# An antibody Fv against a sigma-70 region 4 domain

How can an antibody grip a small helical surface that mixes oily side chains with acidic ones? Nonpolar groups tend to favor burial, whereas a carboxylate or backbone carbonyl that loses its water needs a polar partner in return. This is the problem posed by the target, an RNA polymerase sigma factor 70 region 4 type 2 domain-containing protein from the Parcubacteria group.

Target sequence: MKVSSTYSTILVEPVLGKLSLAYQEVFTLHHESDLTFAEISAQLGKSINTVKSQYRRALLALQKLLT

Starting Fv: VH: QVQLEQSGAEVKKPGSSVKVSCKASGPLLIADAFSWVRQAPGQGLEWMGRINPFNGRPNYAQKFQGRVTFTADKSTATSYMELRSLKSEDTAVYYCARMERQGFFLSMDVWGLGTTVTVSS VL: DIVMTQSPLSLPVIPGEPASISCRSSQSVLLFDVVNRLDWYLQKPGQSPQLLIYLASKRASGVPDRFSGSGSGTDFTLTISRVEAEDVGVYYCLQSFQLPPFTFGGGTKLEIK

Folding the sequences together gives this model.
């Protein structure tokens, strides 16, 4: 398996891409669509702790775009 | 390709109310919300508020607080805007728009054709 | 409420020439020091508004690359590199910074000389 210049491998980059989209979704639902974490948990079938963790990771991803 | 179908034009007397509907042609995504925007003749766009169909919670511009009610039904992909105690200055085209995700954020990407409401004595 | 001020109010142009439209907000719309919550809409004569630019600089789907947005914080510009006849209409900026109400600018009418 070959390490690319963008730290991707064939398996790692698709998984990271999917995780980033999931973080974006949770962020959008909470910050933009005004759903509570409990409402997001119910709608997506994720534990509330998973939802909170994904929201925090979305904020970190936004901050990385800054830096 | 979602389209928004709005109810037909209305002529109303001062003091009455009007209820405008807006139906999306396809199922709503969970992030979607409806915005309501009006435009008086010869004037600019005025944001009235929005509603998320999945929690039923509206946000209104302060100018309309107390006179407007938004509702939404996610099962029929429809939002309703009711404006009460109509005055002649409420004569306008009333647009609905669907807020859709653009990356992390929502924008009004899909617009209805508008509903003309005329308030005359 | 955040007040959005556009200039000019009317902008006559000759087809093929560039055009620029300014939008200024009464307070910064730069969210998290990263994201400008500023959208641009075009309303062509007799039509509903359509989204042109979101997040100050991103073109909406299907919008020609002659449209571009720039600026940050309080001062924003929509640029059309080569105006075409189909670009006539009224251009509006909208802020969606943090909390409602979201507010439109007063509009800029682009018209052919």
């Amino acid at each position: 398996m070959k390490v690319s210049s963008t730290y991707s491998t064939i398996l790692v980059e698709p998984v990271l891409g999917k995780l980033s989209l999931a973080y974006q979704e949770v962020f959008t639902l909470h910050h933009e669509s005004d759903l509570t974490f409990a409402e997001i948990s119910a709608q997506l079938g994720k534990s509330i702790n998973t939802v909170k963790s994904q929201y925090r990771r979305a904020l970190l991803a936004l901050q990385k775009l800054l830096t | 390709q979602v389209q928004l179908e709005q109810s037909g034009a209305e002529v109303k007397k001062p003091g009455s109310s009007v209820k405008v509907s807006c139906k999306a042609s396809g199922p709503l995504l969970i992030a979607d919300a409806f915005s309501w925007v009006r435009q008086a003749p010869g004037q600019g766009l005025e944001w009235m508020g929005r509603i998320n169909p999945f929690n039923g919670r509206p946000n209104y511009a302060q100018k309309f607080q107390g006179r407007v009610t938004f509702t939404a039904d996610k099962s029929t992909a429809t939002s309703y805007m009711e404006l009460r105690s109509l005055k002649s200055e409420d004569t306008a085209v009333y647009y609905c728009a669907r807020m859709e995700r653009q990356g992390f954020f929502l924008s009004m990407d899909v617009w209805g054709l508008g509903t003309t409401v005329t308030v005359s004595s | 409420d955040i007040v959005m001020t556009q200039s000019p109010l009317s902008l006559p142009v000759i087809p093929g020439e560039p055009a620029s439209i300014s939008c200024r907000s009464s307070q910064s719309v730069l969210l998290f020091d990263v994201v400008n919550r500023l959208d641009w809409y075009l309303q062509k004569p007799g039509q509903s508004p359509q989204l042109l630019i979101y997040l100050a600089s991103k073109r909406a789907s299907g919008v020609p690359d002659r449209f571009s947005g720039s600026g940050s914080g309080t001062d924003f510009t929509l640029t059309i590199s080569r105006v075409e006849a189909e670009d006539v209409g009224v251009y509006y900026c909208l802020q969606s910074f943090q909390l409602p109400p979201f507010t439109f600018g007063g509009g800029t009418k682009l018209e052919i000389k």

All structures and outcomes here come from computed models of the interface, not from measurements.

Binder residues are marked HC (heavy chain) or LC (light chain), and unmarked residues belong to the target. Numbering is sequential along each chain rather than following an antibody scheme. Each mutant is made from, and compared with, the parent, meaning the best design so far.

## The helical face and its adjoining loop

What does LC p.Phe32Pro do in CDR-L1?

Result: The mutant ranks worse. In the parent, LC Phe32 rests against Phe27 and Leu62, a nonpolar patch well suited to an aromatic ring. The mutant cannot be placed reliably on the target, so its contacts are unknown. Proline probably covers less of the patch, and it may also distort the loop.

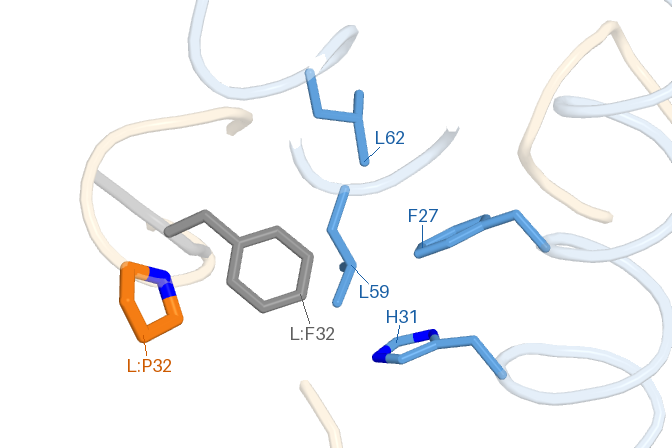
LC p.Phe32Pro is overlaid on the parent's pose near Phe27, His31, Leu59 and Leu62, with the old side chain gray, the new one orange and target residues blue. Here and below, any dashes link polar atoms that lie close in one sampled model; some don't hold up in repeat predictions, and the text doesn't count them.

How does HC p.Asn52Asp fare in CDR-H2?

Result: It ranks far worse, and its position on the target becomes uncertain. HC Asn52 hydrogen-bonds to the backbone of Ser33. Aspartate has nearly the same shape, but it lacks the amide's hydrogen-bond donor and brings negative charge close to Asp34. Either difference could account for the fall.

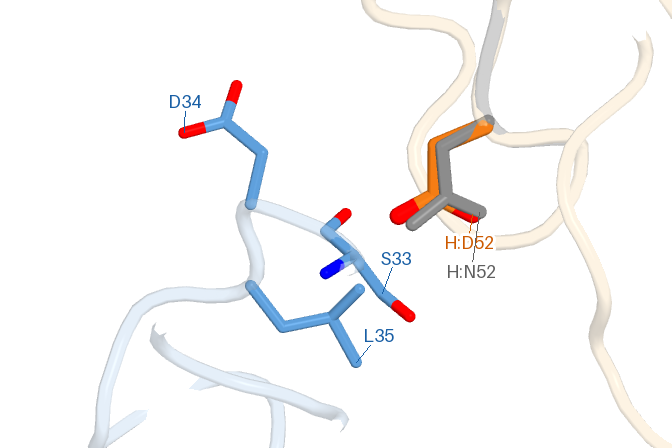
HC p.Asn52Asp is superimposed on the parent's pose beside Ser33, Asp34 and Leu35.

What follows from HC p.Gly103Leu in CDR-H3?

Result: The design ranks worse. HC Gly103 only grazes Gln24 and Thr28, and no dependable pose emerges with leucine. The larger side chain may crowd the helix, or the loop may need a backbone conformation that comes easily only to glycine.

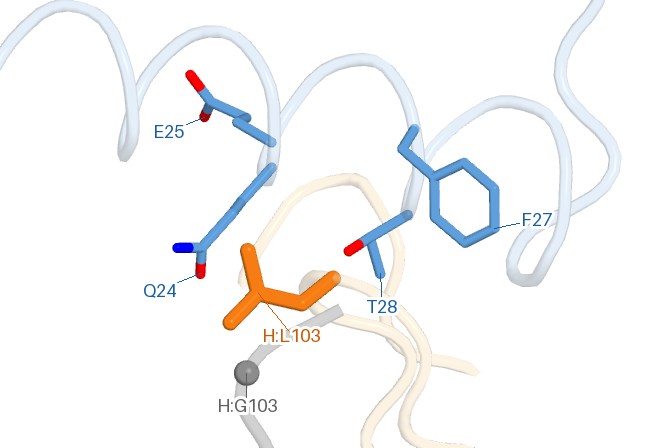
HC p.Gly103Leu is placed on the parent's pose with Gln24, Glu25, Phe27 and Thr28.

What is the effect of HC p.Ile30Val in CDR-H1?

Result: The ranking is essentially unchanged, and the parent is kept. HC Ile30 lies against Leu29, Leu35 and Gln43, while valine, shorter by a carbon, retains only Leu29. The contacts that need the longer reach appear to contribute little.

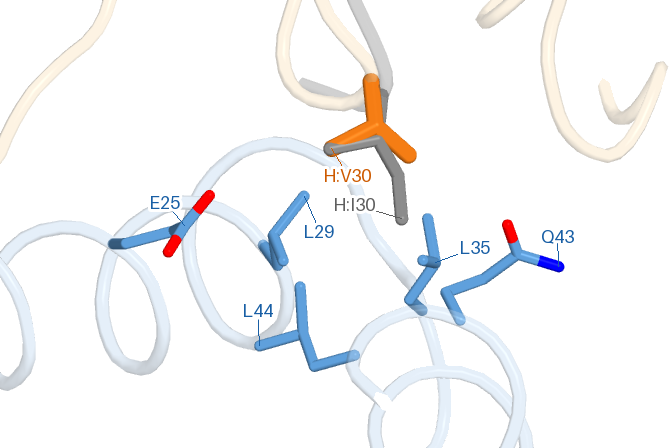
HC p.Ile30Val is shown among Glu25, Leu29, Leu35, Gln43 and Leu44.

## CDR-H3 beside Glu32

How does the interface respond to HC p.Phe105Arg?

Result: This mutant ranks far worse. HC Phe105 sits against Phe27 and Glu32, and the arginine version has no well-defined placement. A positive charge could in principle pair with Glu32, but the outcome suggests that a flat, nonpolar ring against Phe27 matters more.

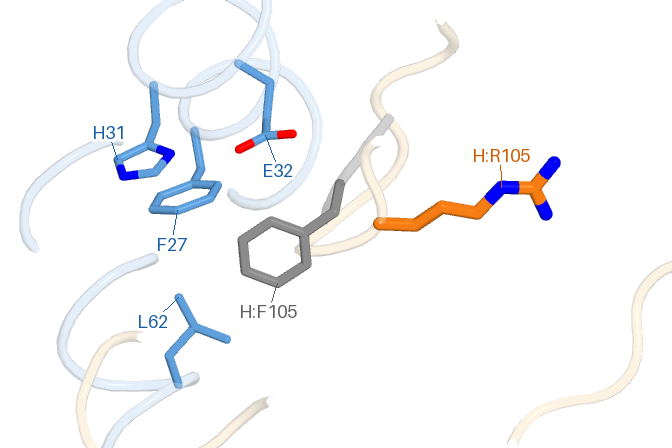
HC p.Phe105Arg is overlaid on the parent's pose near Phe27, His31, Glu32 and Leu62.

What happens next door with HC p.Leu106Pro?

Result: It ranks far worse than the parent. HC Leu106 nestles against Thr28 and Glu32, and its backbone hydrogen-bonds to Glu32. The mutant's pose is too uncertain to read. Proline has no backbone NH to donate and cannot reach as far as leucine, so both the bond and the packing are plausibly lost.

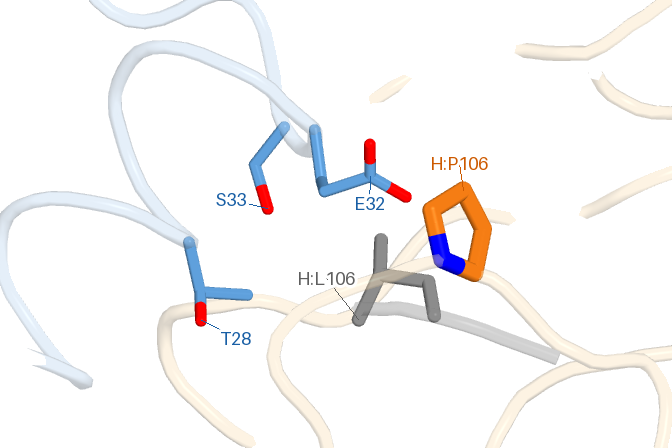
HC p.Leu106Pro is superimposed on the parent's pose beside Thr28, Glu32 and Ser33.

## CDR-L1 along the target helices

What comes of LC p.Leu31Val?

Result: The mutant ranks about level with the parent, which stays in place. LC Leu31 just brushes His31, and valine makes no consistent contact with the target. Giving up so marginal a contact seems to cost little.

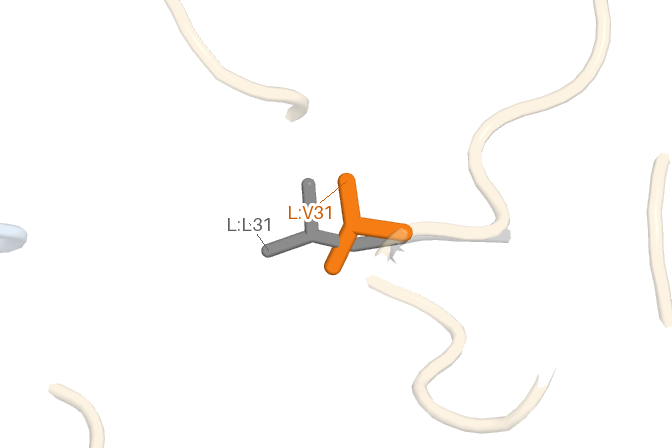
LC p.Leu31Val is shown with the parent overlaid on the mutant's pose and no target residue near enough to draw.

How does LC p.Val34Tyr compare?

Result: It ranks better and becomes the parent. LC Val34 reaches only Leu66, whereas tyrosine lies across Leu62, Gln63, Leu66 and Thr67 at the target's C-terminal end. Other residues gain too: LC Val35 now meets Leu62 and Leu66, and HC Phe104 meets Ala61. A broad ring with a polar tip suits this mix of leucines and polar side chains, and the wider coverage probably explains the gain.

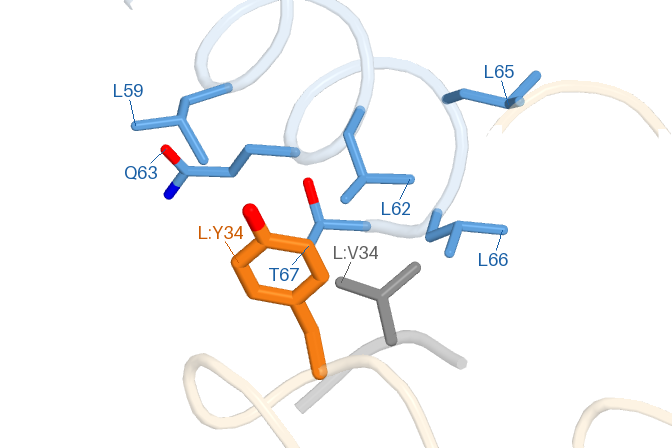
LC p.Val34Tyr is shown with Leu59, Leu62, Gln63, Leu65, Leu66 and Thr67.

What does LC p.Arg37Glu do to the new parent?

Result: The design ranks far worse, with no trustworthy pose. LC Arg37 forms a salt bridge with Glu32. Reversing the charge removes that pairing and would set one carboxylate against another, the likely source of the penalty.

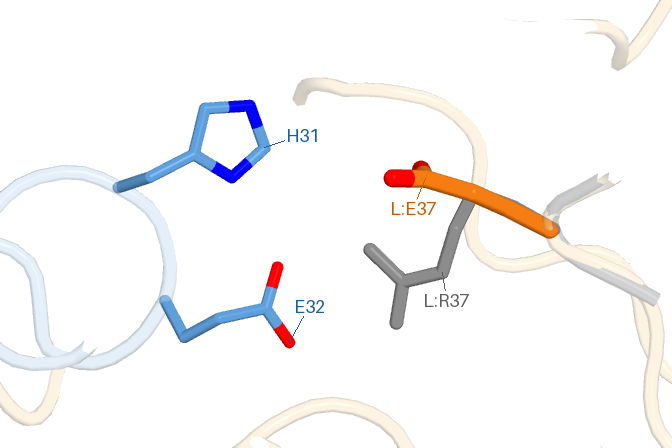
LC p.Arg37Glu is placed on the parent's pose near His31 and Glu32.

## CDR-H3 and CDR-H1 around Thr28 and Ser33

How does HC p.Leu106Glu fare?

Result: It ranks far worse, and the model cannot settle on a placement. Unlike proline, glutamate keeps the backbone NH, so having that donor is not sufficient. Leucine's nonpolar fit against Thr28 and Glu32 appears important in its own right, and an acid beside Glu32 may add repulsion.

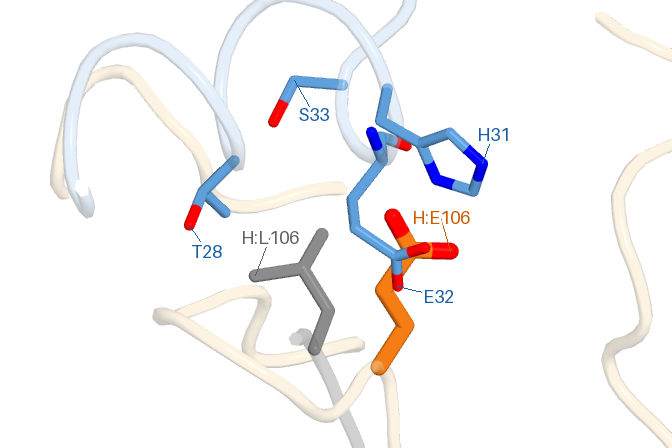
HC p.Leu106Glu is overlaid on the parent's pose among Thr28, His31, Glu32 and Ser33.

What is the effect of HC p.Ala33Val in CDR-H1?

Result: The mutant ranks better and is carried forward. HC Ala33 has no persistent target contact, but valine reaches Ser33, apparently filling a small gap. Elsewhere, HC Asn55 gains packing with Leu35 and a hydrogen bond to Glu39, and LC Tyr34 gains a hydrogen bond to the Gln63 backbone. Some of the benefit may therefore come from a small shift in how the whole Fv sits.

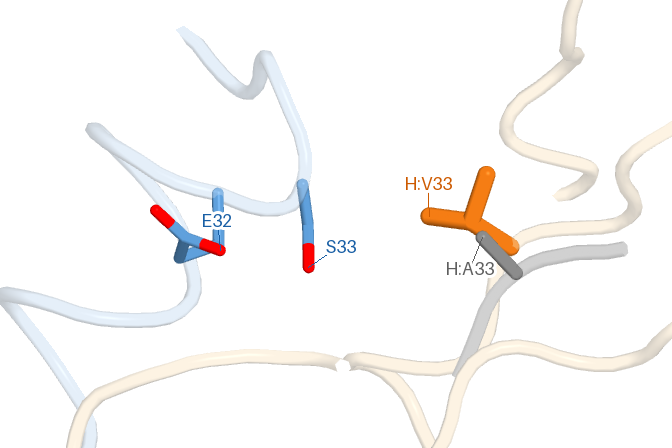
HC p.Ala33Val is shown beside Glu32 and Ser33.

What follows from HC p.Arg101Lys in CDR-H3?

Result: This design ranks better and takes over as parent. HC Arg101 leans on Thr28. Lysine keeps that contact while also packing against Gln24 and hydrogen-bonding to it, although HC Ile30 loses touch with Leu35. Both side chains are positive, so the advantage is probably geometric, with the slimmer lysine placing its donor where Gln24 can accept it.

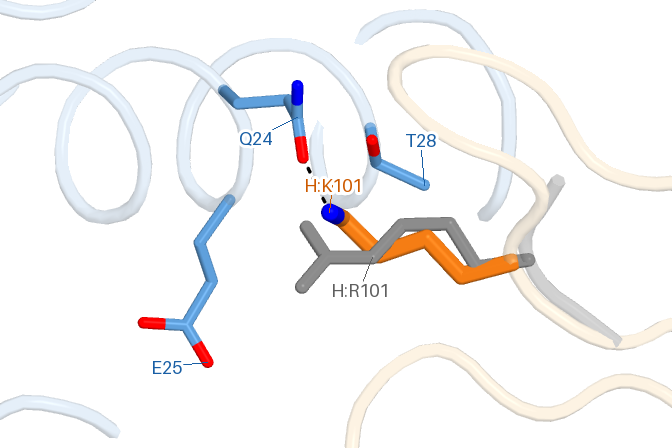
HC p.Arg101Lys is shown with Gln24, Glu25 and Thr28.

What happens with HC p.Gln102Thr?

Result: It ranks worse. Neither glutamine nor threonine holds a contact with the target, so the contacts offer no explanation. A β-branched residue might alter the shape of CDR-H3, but that is conjecture.

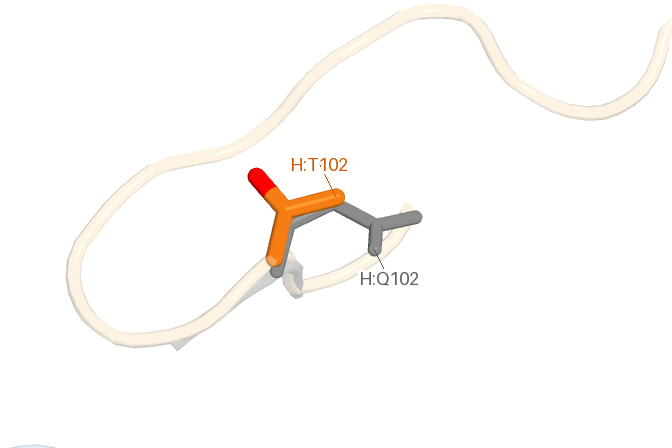
HC p.Gln102Thr is shown with no target residue close enough to draw.

How does HC p.Ala31Gly compare?

Result: The mutant ranks worse than the parent. The backbone hydrogen bond from HC position 31 to Ser33 survives, but HC Asn55 loses its bond to Glu39. Glycine may loosen CDR-H1 enough to disturb the neighboring CDR-H2.

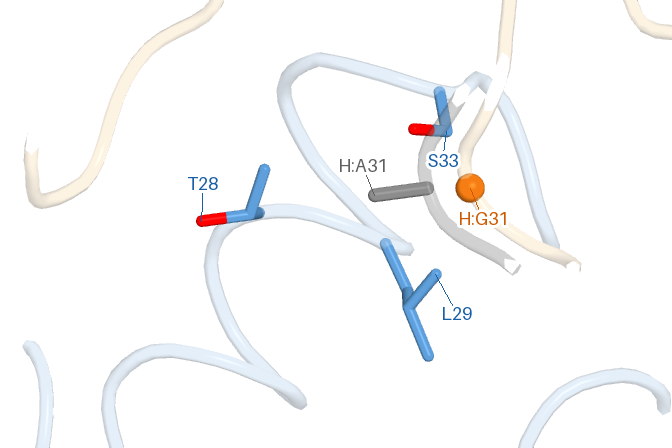
HC p.Ala31Gly is shown near Thr28, Leu29 and Ser33.

What comes of HC p.Leu28Thr?

Result: The design ranks worse. Neither side chain stays in contact with the target, yet HC Asn55 no longer packs against Leu35. The effect seems indirect, perhaps because leucine helps hold CDR-H1 in shape.

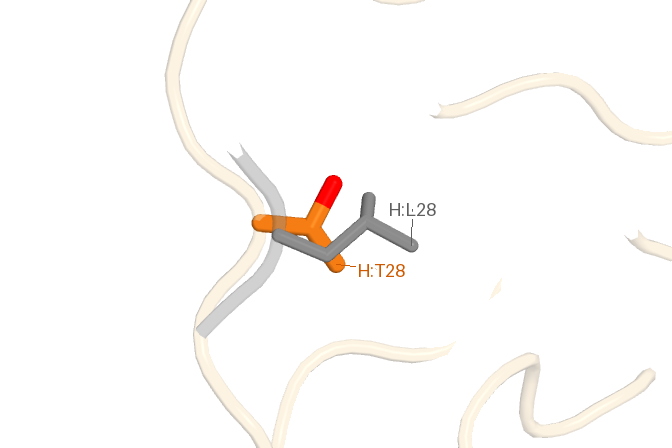
HC p.Leu28Thr is shown without target residues, as none lies near enough.

How does the interface respond to HC p.Leu106Arg?

Result: It ranks far worse and yields no reliable pose. Arginine's charge complements Glu32, yet it fails to replace the leucine that lies against Thr28 and Glu32. Taken with proline and glutamate, this suggests that the position needs both leucine's nonpolar shape and an ordinary backbone.

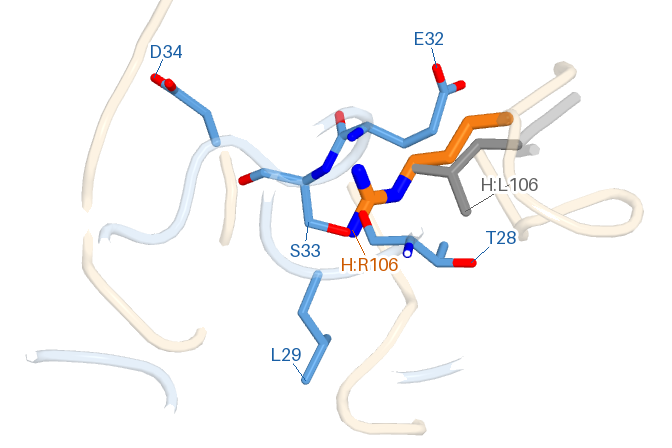
HC p.Leu106Arg is superimposed on the parent's pose among Thr28, Leu29, Glu32, Ser33 and Asp34.

## The assembled interface

The best design combines HC p.Ala33Val/p.Arg101Lys with LC p.Val34Tyr. It ranks far better than the starting Fv, and its interface is predicted with confidence.

Final Fv: VH: QVQLEQSGAEVKKPGSSVKVSCKASGPLLIADVFSWVRQAPGQGLEWMGRINPFNGRPNYAQKFQGRVTFTADKSTATSYMELRSLKSEDTAVYYCARMEKQGFFLSMDVWGLGTTVTVSS VL: DIVMTQSPLSLPVIPGEPASISCRSSQSVLLFDYVNRLDWYLQKPGQSPQLLIYLASKRASGVPDRFSGSGSGTDFTLTISRVEAEDVGVYYCLQSFQLPPFTFGGGTKLEIK

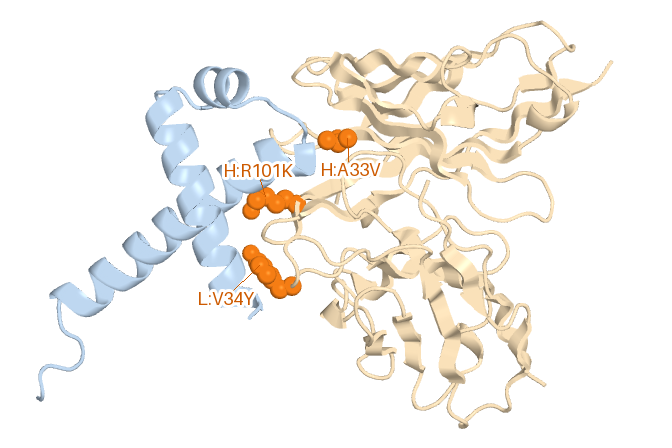
The whole final complex is shown with the target pale blue, the binder pale orange and the side chains that differ from the start as orange spheres.

## What this target wants from a binder

The predictions favor aromatic cover for the nonpolar helical face. HC Phe104, HC Phe105 and LC Phe32 gather around Phe27 and Leu62, while LC Tyr34 extends that cover toward Leu66 and Thr67, with LC Val35 alongside. HC Phe104, itself never mutated, also makes a backbone hydrogen bond to Thr28.

Along the acidic stretch, the models favor well-placed donors and positive charges. LC Arg37 pairs with Glu32, and HC Asn52 bonds to the Ser33 backbone. HC Arg50, HC Asn55 and HC Arg57 are untested, but they bond to the backbone from Glu32 to Asp34, and HC Arg57 also forms salt bridges with Asp34 and Glu39.

Around Thr28 and Ser33, close fit appears decisive. The preferred residues are leucine at HC 106, valine at HC 33 and a lysine at HC 101 that reaches Gln24. Shortening to valine is tolerated at HC 30 and LC 31, though it brings no gain.

The predictions argue against acids facing Glu32 or Asp34, charged replacements for HC Phe105 or HC Leu106, and proline at HC 106 or LC 32. They also favor keeping HC Gly103, HC Gln102, HC Ala31 and HC Leu28, which may help shape the loops even where their side chains offer the target little.